# Side-chain requirements of a minibinder against UPF0434 protein P24_03271

A surface that mixes hydrocarbon side chains with charged groups poses a double problem: a binder must cover the nonpolar area without stripping water from polar atoms that it cannot partner. The site considered here, on UPF0434 protein P24_03271 from Rhodospirillales, is of this kind, with leucines and isoleucines lying among acidic and basic residues on helices and loops.

Target sequence: MQVTEQEAGQGKATGRDGATGSVDPKLLEILVCPLTKGPLRYDAERQELISDQARLAYPIRDGIPIMLVDEARQLDDSELKRR

Starting minibinder, 94 residues: SLRRALELMEKLRKKGYPPEIGMAFPPGSIEEAIEEFEKLPKETAIELLRKIIRREKLLLEKYRKEGKISEEDARILKEIIELFEEEKRELENQ

This is the structural model for those sequences.
């Protein structure tokens, strides 16, 4: 959990909270859901890429989009806006 | 190298592997994927390839441990990884 700030190496305004690399927005335009081929939404707080079409949230670990169905969290009904 | 990696990924997909073995690029035609990749700034393209390579290595290890991939198809996935690594190195040397 406390993977630590030792990776960050600097205390600027960017990237300092947990040193978790955010996904480059330009990559979000290229990455698609492996099931639906649809777009993904980035949830920086949870470090997830969300596929509304598949109803899955794919984890991001150490800045790596895992994008595996077996590791995805299923969205709750409150997170889904079907229709 | 990128085209060949994408062709091999499609080969695995046609063999009925779960879609998550496939590439994280837009899945349209291989030509569309290459066009989108070529539009990326160099640093972004290198970062994308790094993430893909690490993801595919994790996938290979996971599927081998779980018995979800044959040894023949694992070889294909290894070749895909090597081709992506080669593409990344070519960009880094520009």
């Amino acid at each position: 959990m406390q993977v630590t700030e030792q990776e960050a190496g600097q205390g600027k305004a960017t990237g300092r909270d947990g040193a978790t690399g955010s996904v480059d927005p330009k990559l979000l335009e290229i990455l698609v859901c492996p099931l639906t081929k649809g777009p993904l939404r980035y949830d920086a707080e949870r470090q997830e890429l969300i596929s509304d079409q598949a109803r899955l949230a794919y984890p991001i670990r150490d800045g790596i989009p895992i994008m595996l169905v077996d590791e995805a969290r299923q969205l709750d009904d409150s997170e889904l806006k079907r229709r | 190298s990128l085209r060949r990696a994408l062709e091999l990924m499609e080969k695995l997909r046609k063999k009925g592997y779960p879609p998550e073995i496939g590439m994280a690029f837009p899945p349209g035609s291989i030509e569309e994927a290459i066009e989108e990749f070529e539009k990326l700034p160099k640093e972004t393209a290198i970062e994308l390839l790094r993430k893909i390579i690490r993801r595919e290595k994790l996938l290979l290890e996971k599927y081998r441990k779980e018995g979800k991939i044959s040894e023949e198809d694992a070889r294909i996935l290894k070749e895909i990884i090597e081709l992506f690594e080669e593409e990344k190195r070519e960009l880094e040397n520009q």

All structures are predictions, and all changes in binding are computed from them rather than measured. Each trial makes a mutation in the binder and is compared with the running best. This is initially the starting design, which cannot be placed on the target with confidence.

1. A24Y, in a binder loop, is predicted to be tolerated. The aromatic ring leaves the binding mode as uncertain as it is with alanine, and the starting design stands.

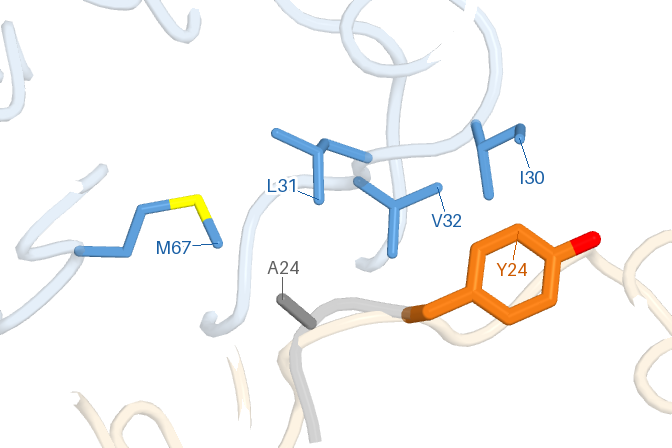
A24Y near target I30, L31, V32 and M67, with the old side chain in gray, the new one in orange and target residues in blue. Each close-up shows one of several predicted models, with close polar atoms joined by dashes; only those that persist from model to model count as bonds in the text.

2. L48F, in helix 3, leaves predicted binding about the same and is not kept. Enlarging this nonpolar side chain yields no reliable placement from which to read contacts.

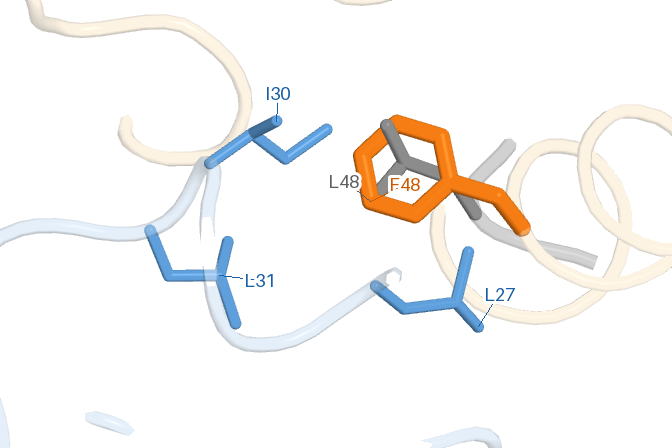
L48F with target L27, I30 and L31.

3. A24I is predicted to be neutral. The branched loop residue now rests against target L31, a reasonable pairing of aliphatic groups, but this brings no advantage and alanine stays.

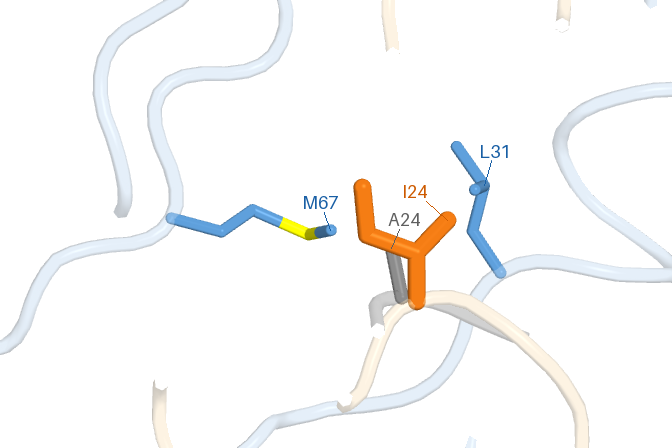
A24I with target L31 and M67.

4. K62Q, in helix 3, gives a predicted loss and is discarded. A neutral amide replaces a positive charge, so the charge may matter, although neither complex is defined well enough to identify a partner.

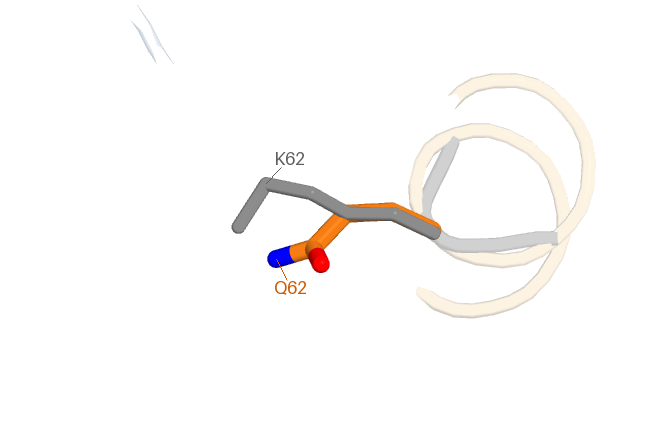
K62Q, with the old binder laid onto the new pose and no target residue near enough to draw.

5. L40Y, in a loop, is predicted to be damaging, so leucine remains. Tyrosine is larger and more polar, but with both placements uncertain, contacts cannot explain the result.

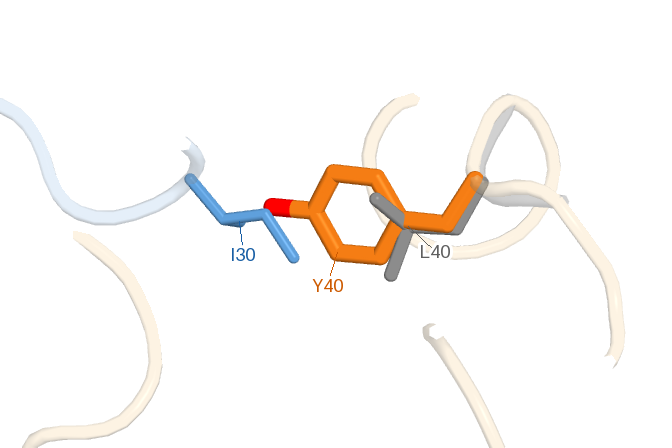
L40Y near target I30, with the old binder laid onto the new pose.

6. R13E, in helix 1, makes no appreciable difference to predicted binding. The reversed charge forms a salt bridge with target K37, perhaps repaying little more than the cost of displacing water. It is not carried forward.

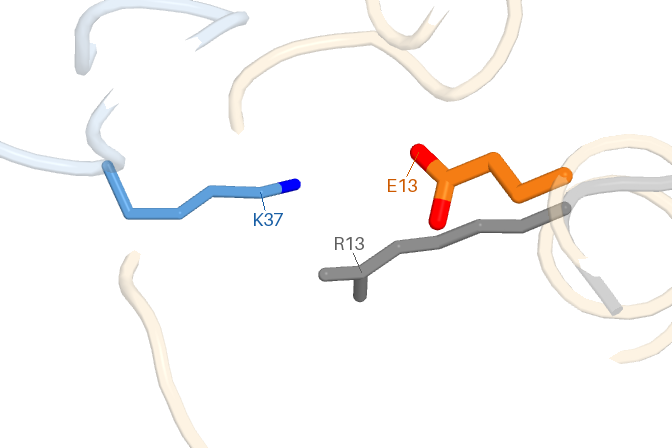
R13E with target K37.

7. F25L is predicted to be tolerated, and the running best is unchanged. The leucine, in a loop, only grazes target I30 and V32, which suggests that it buries little of their surface.

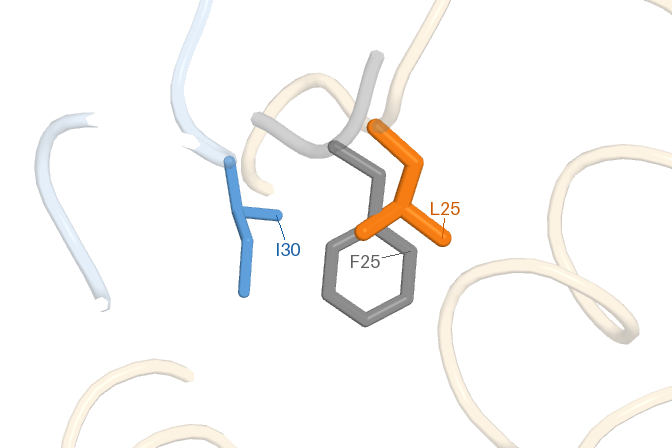
F25L with target I30.

8. L48V brings a predicted loss and is set aside. No trustworthy contacts are available for either residue. Since phenylalanine is tolerated here, this helix 3 position may need at least the bulk of leucine, or may suffer from valine's lower helix propensity.

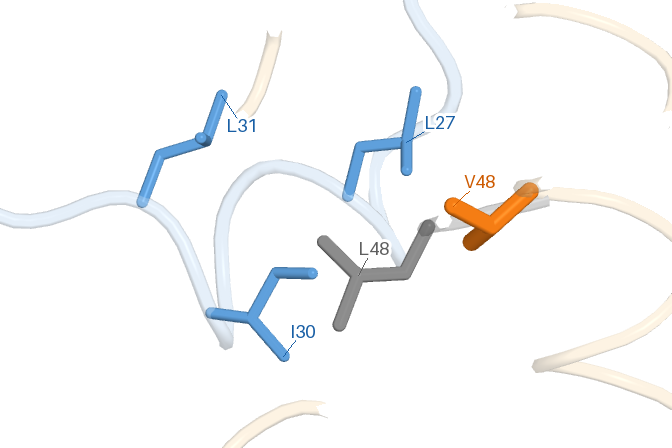
L48V with target L27, I30 and L31.

9. K51M, in helix 3, is predicted to be advantageous and becomes the running best. Whereas the lysine design has no dependable placement, methionine settles against target L31, I64 and P65. A flexible, uncharged chain probably suits this nonpolar patch because it can be buried without desolvating an ammonium group.

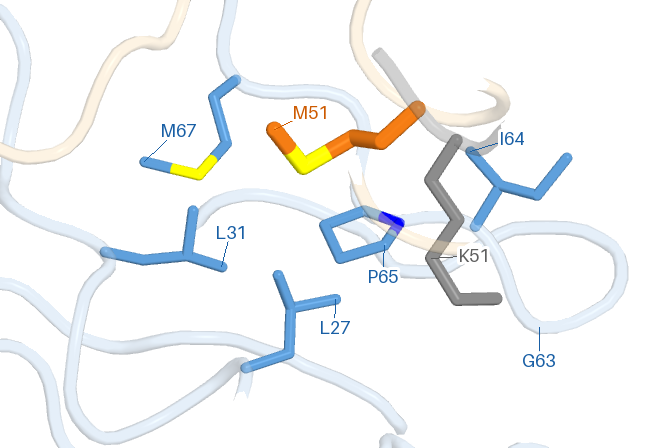
K51M with target L27, L31, I64, P65 and M67.

10. R55N, one helical turn further along, produces a large predicted gain and joins K51M in the running best. Arginine leans on target L68, whereas asparagine hydrogen-bonds to the backbone of target P65 and M67 and lies against I66. The short amide appears well matched to these main-chain groups. The gain comes even though binder R54 loses contact with target I66 and binder E66 approaches the similarly charged target D70.

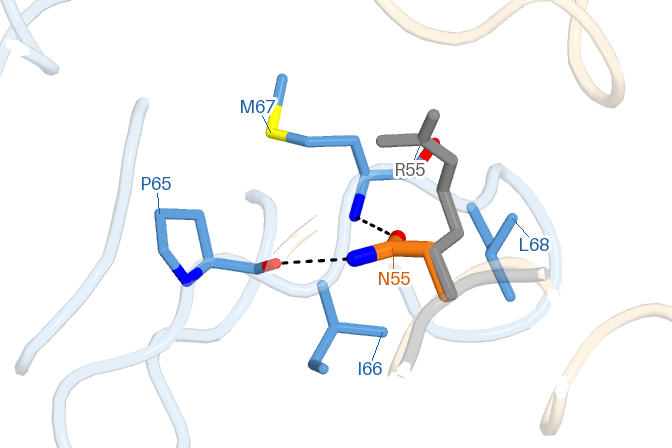
R55N with target P65, I66, M67 and L68.

11. L58Y, also in helix 3, is predicted to be damaging and is dropped. Leucine covers target I66 and L68; tyrosine keeps L68 and both touches and hydrogen-bonds to target E71, but gives up I66. Elsewhere, binder M23 meets target P34, and binder E66 moves away from target D70. These apparent benefits seem not to compensate for the lost aliphatic fit against I66.

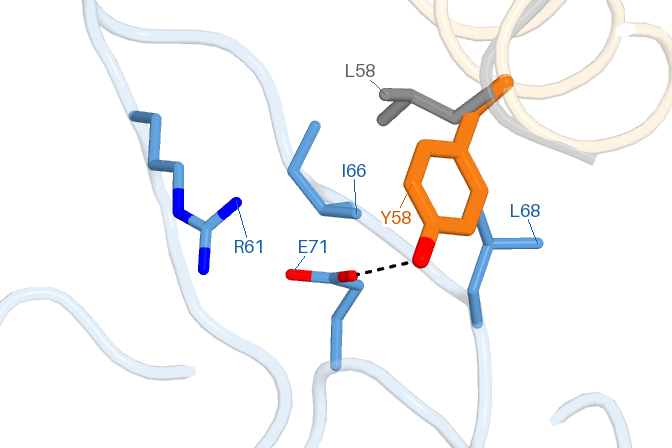
L58Y with target R61, I66, L68 and E71.

12. N55Y causes a large predicted loss, so asparagine is retained. The ring spreads over target I64, I66, M67 and L68, and a hydrogen bond to the M67 backbone persists, but that to P65 disappears. Although binder M51 gains target L27, binder P41 parts from target K26, and binder T44 from target D24 and L27. Tyrosine, like arginine, may be too large to fit the backbone as asparagine does, and it seems to disturb distant contacts as well.

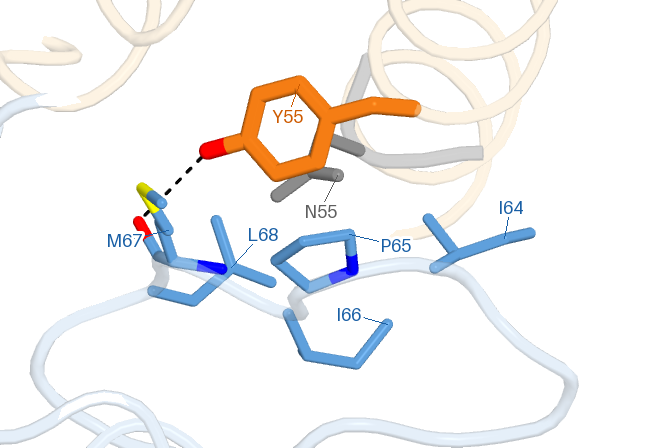
N55Y with target I64, P65, I66, M67 and L68.

13. E47A, in helix 3, yields a predicted gain and is carried forward. Both side chains merely brush target D24 and L27, so the contacts alone do not explain it. Removing a carboxylate near D24 may help, as may alanine's preference for helices.

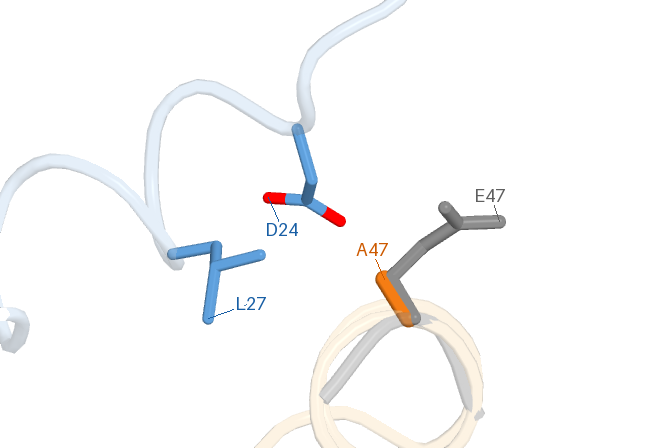
E47A with target D24 and L27.

14. E43K, earlier in the same helix, is predicted to be neutral and is not adopted. Like glutamate, lysine only skims target D24, and it forms no salt bridge. Binder M51 adds contact with target M67, and binder E66 withdraws from target D70, without net benefit.

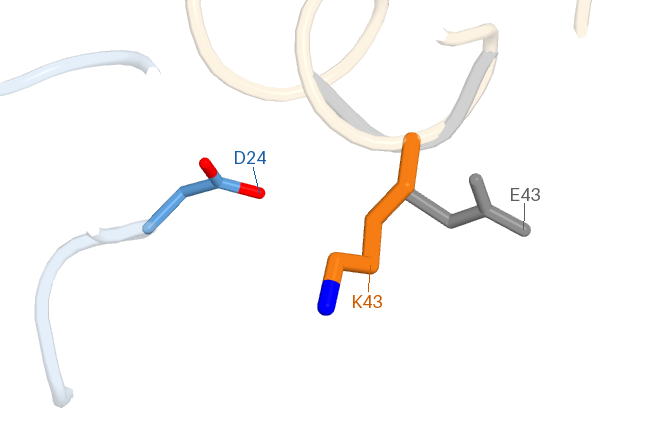
E43K with target D24.

15. E92Y, in helix 4, is predicted to be tolerated, leaving the running best as it is. Glutamate has no persistent partner on the target, and tyrosine scarcely reaches target R16, suggesting a peripheral position. Binder E66 again separates from target D70 to no evident effect.

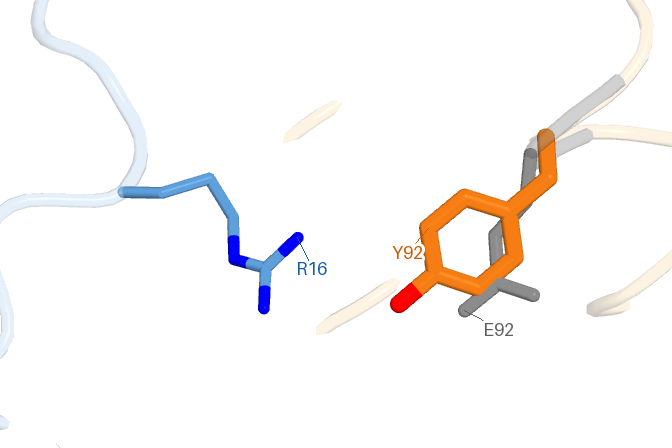
E92Y near target R16, with the old binder laid onto the new pose.

16. P19L, in a loop, is predicted to be advantageous and is kept. Proline lightly touches target P34, while leucine makes no lasting contact with the target. The binder shifts, however: its E20 forms a salt bridge with target K37, its M23 and A24 meet target I30 and V32 respectively, and its E66 leaves target D70. The benefit is probably indirect, with the removal of proline's ring letting the loop rearrange.

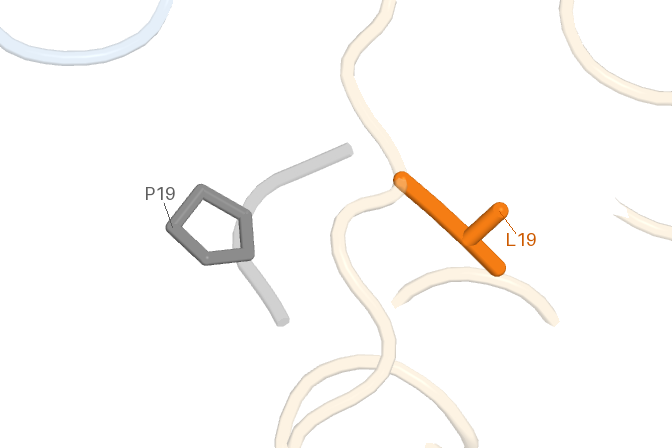
P19L, with the old binder laid onto the new pose and no target residue within drawing range.

The best design overall is P19L+E47A+K51M+R55N, which has a confidently modelled interface and a large predicted gain over the start.

Final sequence: SLRRALELMEKLRKKGYPLEIGMAFPPGSIEEAIEEFEKLPKETAIALLRMIIRNEKLLLEKYRKEGKISEEDARILKEIIELFEEEKRELENQ

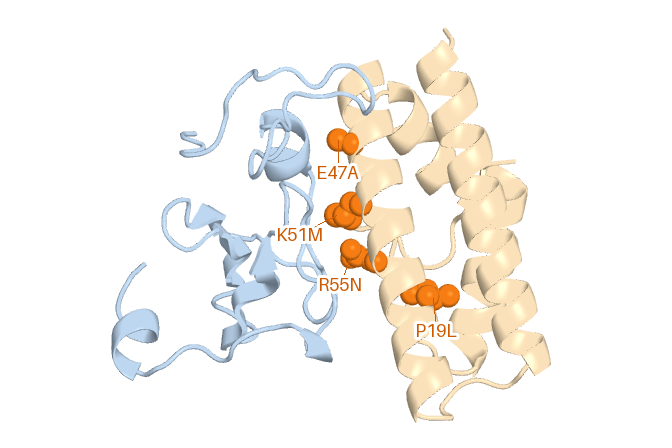
The final complex, with the target in pale blue, the binder in pale orange and the side chains of P19L+E47A+K51M+R55N as orange spheres.

Against this target, the predictions favor an interface carried by binder helix 3. Position 55 calls for a compact amide that hydrogen-bonds to the backbone of target P65 and M67. Nonpolar side chains flank it: methionine at 51 for target L31, I64, P65 and M67, and leucine at 58 for target I66. Binder L40 and L48 cover target I30 and L27 respectively, with phenylalanine also tolerated at 48. Toward the ends of the helix, binder T44 hydrogen-bonds to target D24, and a positive charge at 62 pairs with target D70 and E71.

A binder loop extends this interface through E20, M23, A24 and a main-chain hydrogen bond from G22 to target V32, and is predicted to do better with leucine than proline at 19. The predictions argue against arginine or tyrosine at 55, lysine at 51, tyrosine at 40 or 58, valine at 48, glutamate at 47 and glutamine at 62. They favor side chains that fit the local surface in size and polarity over those that simply touch more of it.